# Nanobody variants against an HTH arsR-type domain-containing protein from Pseudomonadota

Target: MEFYVDIDLASTGFAAVGSSPRLQVLTLLVRSGEAGLTTGDIQQKLGIPASTLTHHLKHLADGNIIKQVKQGRAVFNIANYDHLHALADFLLNECCVDALPETEV

Starting nanobody, numbered sequentially: ELQLVESGGGLVQAGGSLTVSCAASGFNIEVATMGWSRQAPGKERELVAAINSVGQTQMADTVKGRFTISRDNAKNTLYLQMNSLKPEDTAMYYCAKAPYRGGIRVDYWGQGTQVTVSG

Backbone model:
């Protein structure tokens, strides 16, 4: 069994990370590991307004780039490592397939 | 420490239904590809269902239309709903976690839960 990232799913993901502010949020979350960070933790580290950060996090979540996980009263933002790898593979696994020579036997 | 604990197995009559569960700890199932494998006596282990982090699912042909994989993110728990059970579904059912590099390669297994279907 294998999963496939079609062009629409890939486009949605790349669009979600296609801004400098959202990439800054994502980079912080990727570096934090599987524990993730609360929205307050991210706000404190980046120094941006809460409403702006909430908008960025919604964009990233809608693109499946992060997951927002409730633990008690806190919401943790966690990078979606599974999908991040799938998006990277989408680009790299198509490398040069039409340029490769066909083998004749 | 990563742990997968299966439960909910048991004896069920052919044509019946059963749900098995897998409680995960040490990681978030939401950001992983998860699956169910089974091993019947004298058979090789086979992957029967998988779900990835964006909610796409894959099912083995032998269980399509009868089994459904799902998860409860609040409980960090994976489920396999098994309907229209057949004696051939008798097996030890294992929860599995794939590595983050895509595809379905299993890094971790649970201890399994026995499902027995009587005719």
């Amino acid at each position: 069994m294998e999963f496939y990232v079609d062009i629409d799913l890939a486009s949605t993901g790349f669009a979600a990370v296609g801004s400098s502010p959202r990439l800054q949020v994502l980079t912080l979350l990727v570096r934090s590991g599987e524990a993730g960070l609360t929205t307050g933790d991210i706000q404190q580290k980046l120094g941006i307004p809460a409403s702006t950060l909430t908008h960025h996090l919604k964009h990233l979540a809608d693109g499946n780039i992060i997951k927002q996980v409730k633990q008690g009263r806190a919401v943790f933002n966690i990078a979606n490592y599974d999908h991040l790898h799938a998006l990277a593979d989408f680009l790299l696994n198509e490398c040069c397939v039409d340029a490769l020579p066909e083998t004749e036997v | 420490e990563l742990q997968l604990v299966e439960s909910g197995g048991g004896l069920v009559q052919a044509g019946g239904s059963l749900t098995v569960s897998c409680a995960a700890s040490g990681f978030n199932i939401e950001v992983a590809t998860m699956g169910w494998s089974r091993q019947a006596p004298g058979k090789e282990r086979e992957l029967v269902a998988a779900i990835n982090s964006v909610g796409q699912t894959q099912m083995a042909d032998t269980v399509k239309g009868r089994f459904t994989i799902s998860r409860d993110n609040a409980k960090n728990t994976l489920y396999l709903q098994m309907n229209s059970l057949k004696p051939e579904d008798t097996a030890m059912y294992y929860c599995a976690k794939a590595p983050y590099r895509g595809g379905i390669r299993v890094d971790y297994w649970g201890q399994g839960t026995q499902v027995t279907v009587s005719g």

All structures and binding outcomes here are predictions from a modeled interface, not measurements.

## CDR1 beside the target's Lys67 and Asn80

If the binder is given V31A, it is predicted to bind better. Its Val31 rests against the target's Lys67 and Asn80 and shares a backbone hydrogen bond with Asp82. Alanine keeps only the Asn80 contact, while binder Gln58 gains one with target Glu2. The smaller side chain may let the binder settle differently. This mutant becomes the running best.

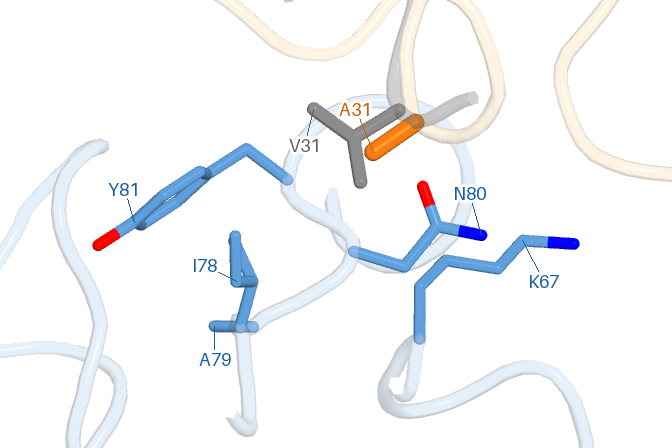
V31A, with the old side chain gray, the new one orange, and target residues including Lys67 and Asn80 blue. Only one of the repeated predictions is pictured each time, with dashes for its possible hydrogen bonds; some don't hold up in repeat predictions, and the text doesn't count them.

## CDR2 and CDR3 around the target's Asp82 and Phe3

The mutant with V54H and Y100H is predicted to bind far worse. In CDR2, Val54 touches the target's Asn64 and His83. In CDR3, Tyr100 hydrogen-bonds to target Glu34 and lies against Tyr81, Asp82 and His85. The mutant cannot be placed reliably, and neither swap can be blamed alone.

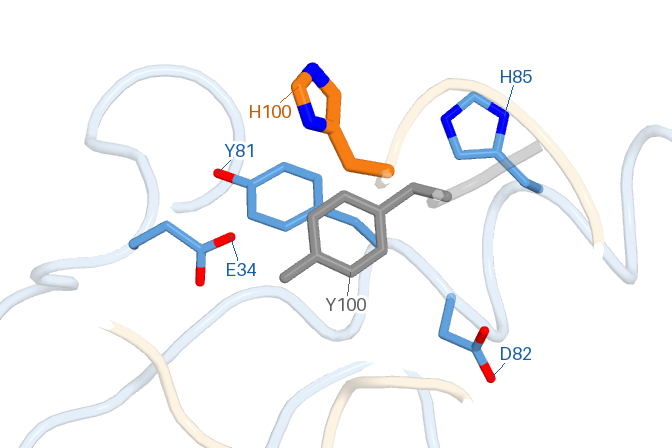
Y100H laid onto the earlier design's pose, near target Glu34, Tyr81, Asp82 and His85.

S53T in CDR2 strongly disfavors predicted binding. The binder's Ser53 hydrogen-bonds to the target's Lys67, Asn80 and Asp82. Threonine keeps a hydroxyl but adds a methyl group, which may crowd this network as it is arranged here. There is no dependable pose to confirm that.

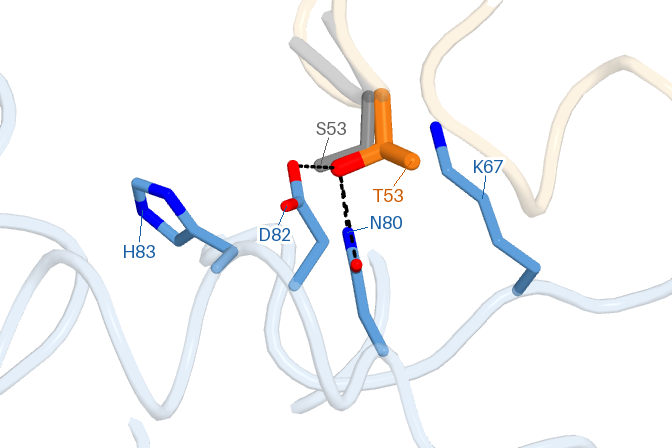
S53T beside target Lys67, Asn80, Asp82 and His83.

Due to N52W, the modeled interaction is severely undermined. Asn52 of CDR2 sits against the target's Phe3, and the mutant has no trustworthy pose. Tryptophan can pair well with an aromatic ring, but probably lacks the room here.

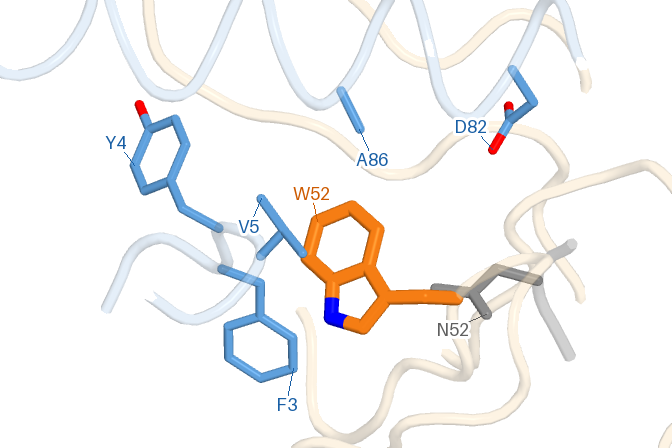
N52W near target Phe3, Tyr4 and Asp82.

With Y100M installed, the binder is expected to bind about as well. Methionine keeps contact with the target's Glu34 and Tyr81 and adds Gly33, but the hydrogen bonds to Glu34 and His85 disappear. Contacts also shift at binder Ala31 and Ser53, so new packing may offset the losses. The running best keeps Tyr100.

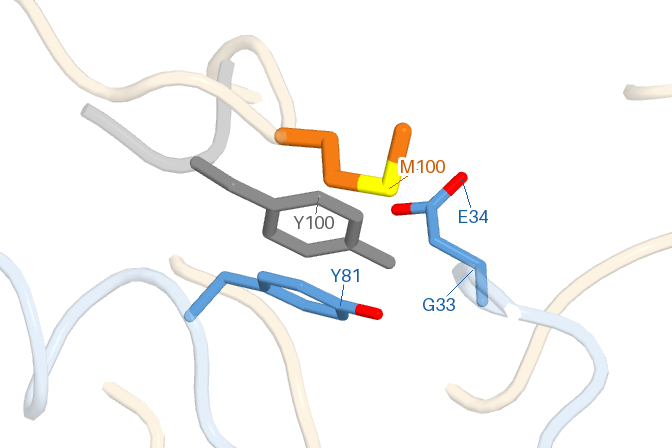
Y100M near target Gly33, Glu34 and Tyr81, with the old binder laid onto the new pose.

## CDR1 at the target's strands, and the CDR3 loop

Given N28P and P99R together, the binder is expected to bind better. In CDR1, Asn28 only grazes the target, whereas proline lies against its Val69 and Ile78, a nonpolar ring on a nonpolar patch. In CDR3, Pro99 has no lasting contact, and arginine just brushes target Asp82.

Elsewhere, binder Tyr100 gains packing with target Phe3, a hydrogen bond to that residue's backbone, and another from its own backbone to Asp82. Binder Ser53 loses its bonds to Asp82, and binder Ala31 leaves target Asn80. Either swap could drive the gain, and both enter the running best.

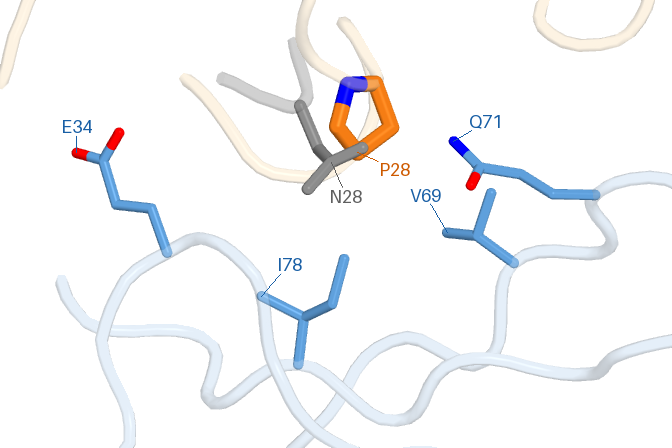
N28P beside target Glu34, Val69, Gln71 and Ile78.

The mutant with P28A and G102E comes out about the same in predicted binding. Binder Ala28 keeps target Val69 but loses Ile78. Binder Gly102 skims target Glu2 and Asp89, and glutamate puts a like charge near the latter. Both look unfavorable, so the contacts do not explain the tie. Neither swap is kept.

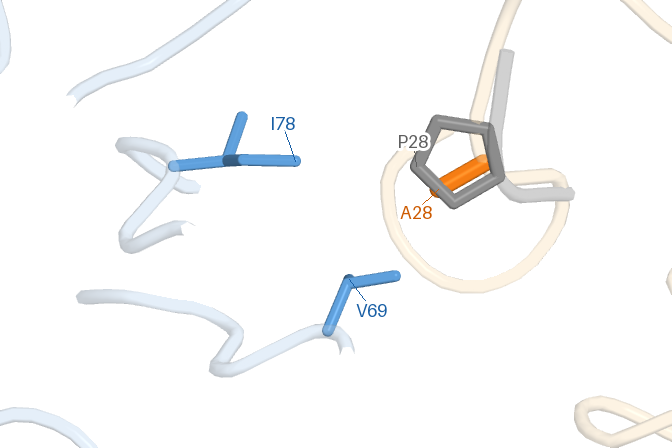
P28A beside target Val69 and Ile78.

Pairing Y100N with G102Y in CDR3 strongly disfavors modeled binding. Binder Tyr100 now lies against the target's Glu2, Phe3 and Asp82, while binder Gly102 makes little contact. Asparagine may be too short to replace the ring, or the loop may need glycine's flexibility. No reliable pose emerges to distinguish these explanations.

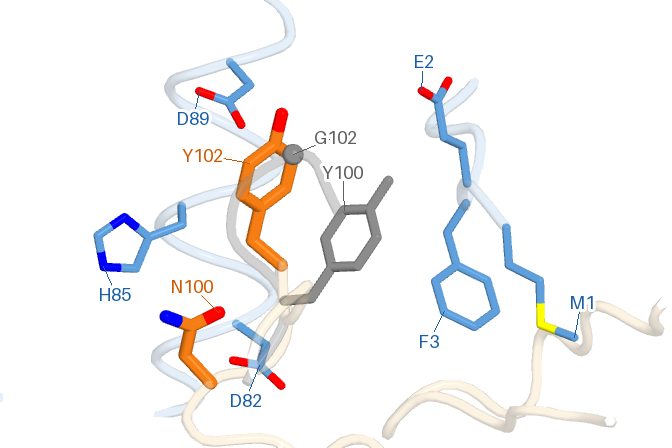
Y100N and G102Y laid onto the earlier design's pose, near target Glu2, Phe3, Asp82 and Asp89.

## CDR2 and CDR1 from the target's Phe3 to Lys67

With T57A, the predicted interaction is essentially undisturbed. Both side chains at this CDR2 position scarcely reach the target's Phe3, which may explain the tolerance, although binder Gln58 loses a hydrogen bond to the backbone of target Glu2. Thr57 stays.

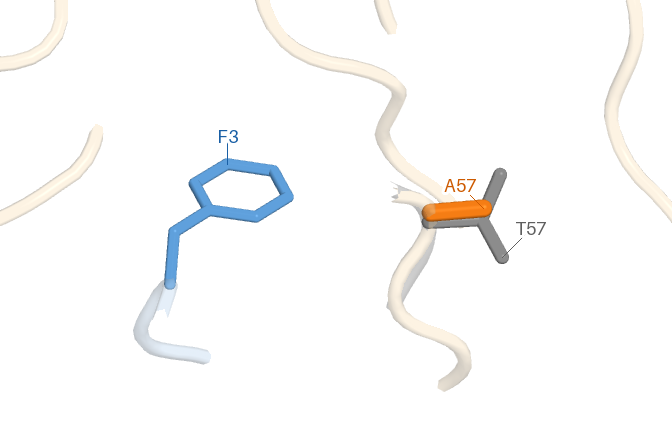
T57A near target Phe3.

With S53Q installed, the binder is predicted to be roughly equivalent. Glutamine keeps the backbone hydrogen bond to target Lys67. It trades serine's bond to target Asn80 for packing against Asn80 and Asp82 and bonds to the backbones of Asp82 and His83. Losses between binder Thr33 and target Asp82, and between binder Ala50 and target Phe3, may cancel these gains. The swap is not kept.

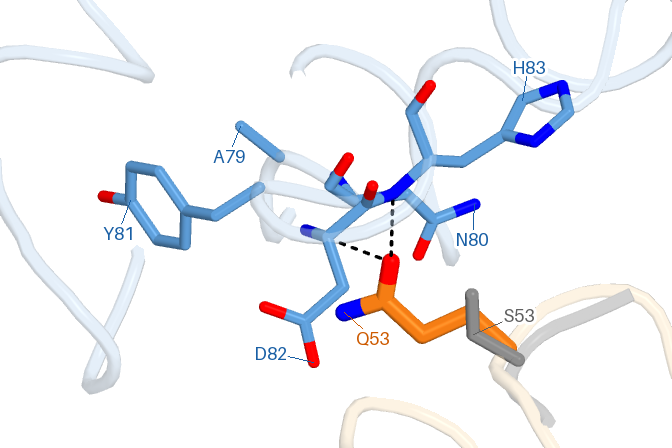
S53Q beside target Asn80, Asp82 and His83.

If the binder is given E30L, it is expected to bind much as before. Glu30 of CDR1 touches the target's Val69, and leucine adds Lys67. The extra packing may be balanced by losing a negative charge near that lysine. Glu30 stays.

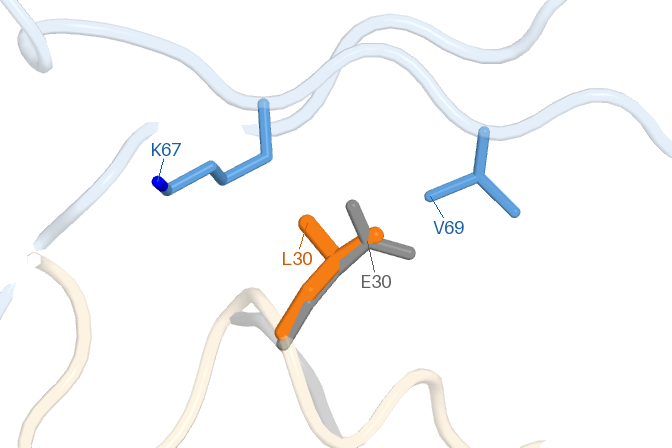
E30L beside target Lys67 and Val69.

The S53T mutant, made from the present running best, is predicted to bind better. Threonine preserves serine's hydrogen bonds to the target's Lys67 and Asn80 and adds packing against Asn80 and Asp82. The same swap fared far worse before N28P and P99R, when the serine also hydrogen-bonded to Asp82. The rearrangement that came with that pair may have made room for the methyl group. Thr53 joins the running best.

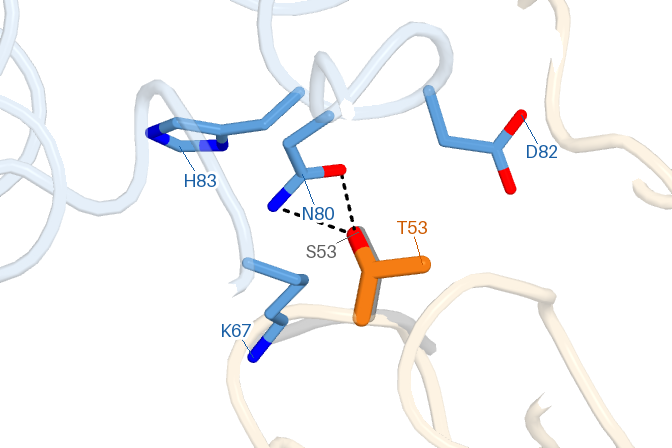
S53T among target Lys67, Asn80, Asp82 and His83.

## The three CDRs along the target's Asp82 to His85

R101S in CDR3 disfavors predicted binding. The binder's Arg101 forms a salt bridge with the target's Asp82 and leans on His85. Short, neutral serine loses the bridge and hardly reaches His85. A new backbone hydrogen bond from binder Gly102 to target Asp89 apparently does not compensate.

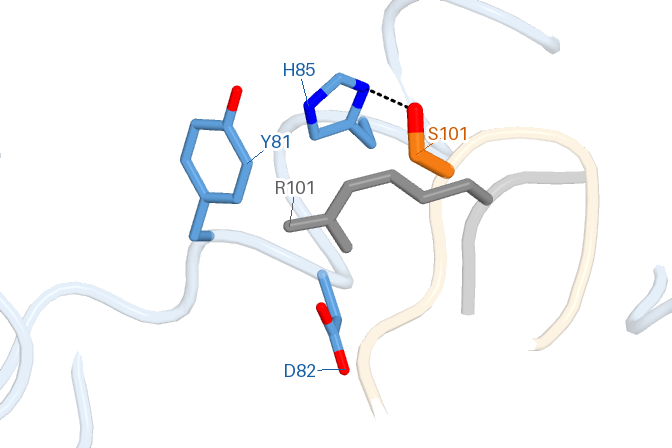
R101S beside target Tyr81, Asp82 and His85.

Due to T33S and R101S together, the computed interaction is undermined. At CDR1 position 33, serine keeps threonine's hydrogen bond to target Asp82. The salt bridge is again lost, and binder Tyr100 leaves target Glu2. Since R101S alone fares similarly, it probably accounts for the decline.

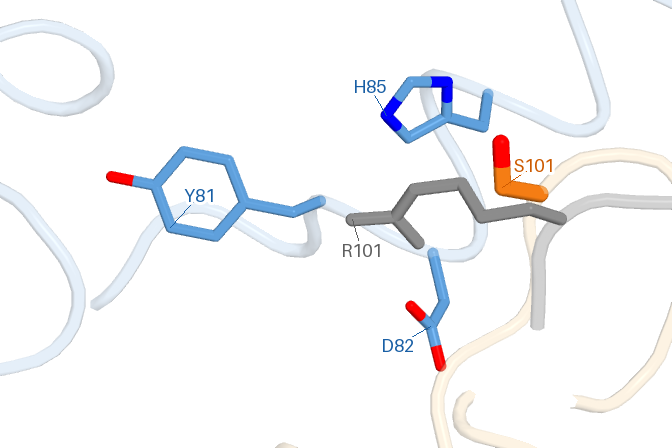
R101S in the double mutant, near target Tyr81, Asp82 and His85.

With T53Y and Q56L installed in CDR2, the binder is expected to be far inferior. Its Thr53 fits against the target's Asn80 and Asp82, while its Gln56 touches target Phe3 and hydrogen-bonds to the backbone of Tyr4. Tyrosine adds bulk and leucine's side chain cannot make that bond, but without a credible pose the cause is uncertain.

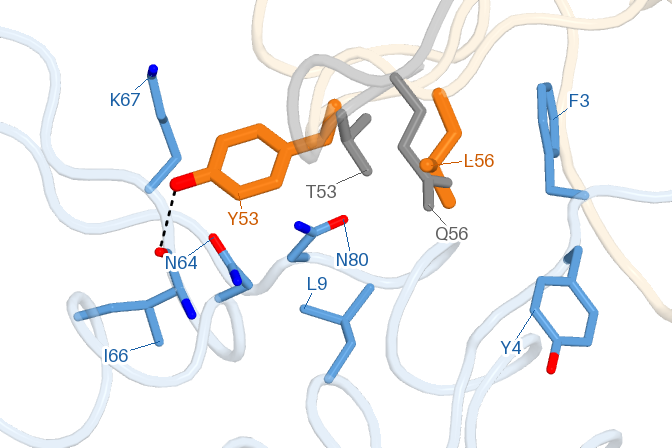
T53Y and Q56L near target Phe3, Tyr4, Lys67 and Asn80.

Given T53Y alone, the binder is predicted to bind far worse. Tyrosine gains packing and a hydrogen bond with target His83 but loses the bond to Asn80, and binder Val54 loses its own contact with His83. Flexible glutamine is tolerated at position 53, so the rigid ring is a likelier problem than length. This swap could explain the preceding result, leaving Q56L unresolved.

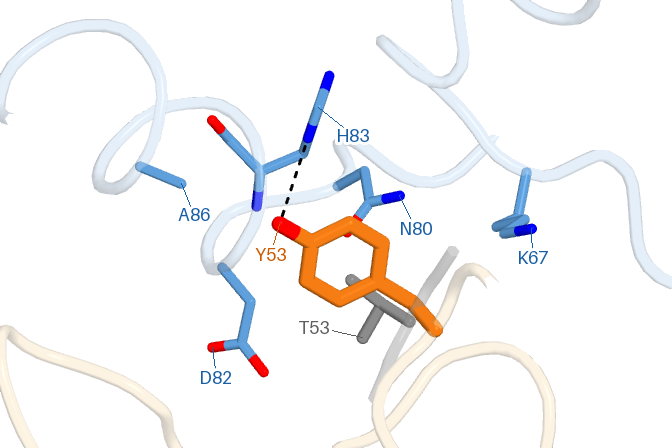
T53Y near target Lys67, Asn80, Asp82 and His83.

The mutant with T53S and R101Y is expected to bind far worse. Binder Ser53 gives up threonine's packing against target Asn80 and Asp82. Binder Tyr101 touches target Asp82 and His85 but cannot form a salt bridge, and neighboring Tyr100 loses its packing with Asp82. Serine already ranks below threonine in this background, and losing the charge probably adds to the cost.

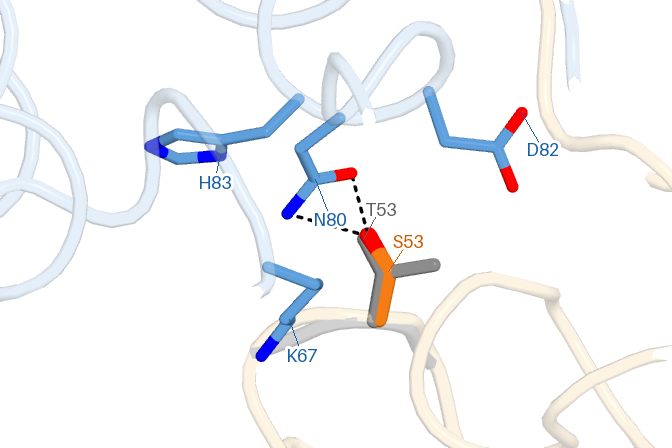
T53S beside target Lys67, Asn80, Asp82 and His83.

## The whole interface

The overall best carries N28P, V31A, S53T and P99R. It is predicted to bind far better than the start, with moderate confidence in the modeled interface.

Final sequence: ELQLVESGGGLVQAGGSLTVSCAASGFPIEAATMGWSRQAPGKERELVAAINTVGQTQMADTVKGRFTISRDNAKNTLYLQMNSLKPEDTAMYYCAKARYRGGIRVDYWGQGTQVTVSG

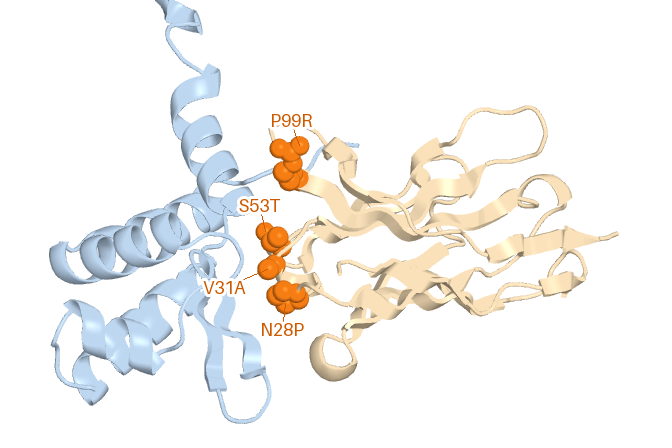
The final complex, with the target pale blue, the binder pale orange, and side chains that differ from the start as orange spheres.

The predictions favor a binder that surrounds the target's Asp82 with polar partners: a positive charge at 101, a small hydroxyl side chain at 33, and the backbone of residue 100. Threonine is favored at binder position 53, bonding to target Asn80, but only in the background with Pro28 and Arg99.

The target's Phe3 is covered by binder Ala50, Asn52, Gln56, Gln58, Tyr100 and Ile104. Position 100 appears to suit a large side chain that packs well. Along the target's strands, the favored CDR1 has a small residue at 31 and a compact nonpolar one at 28, while binder positions 30 and 57 tolerate the swaps tried.

The predictions disfavor bulky aromatics at binder positions 52 and 53, removal of Arg101, and both double mutants that put a smaller polar residue at 100. Extra contacts alone do not ensure better predicted binding, and a swap's effect can reverse when other loops change.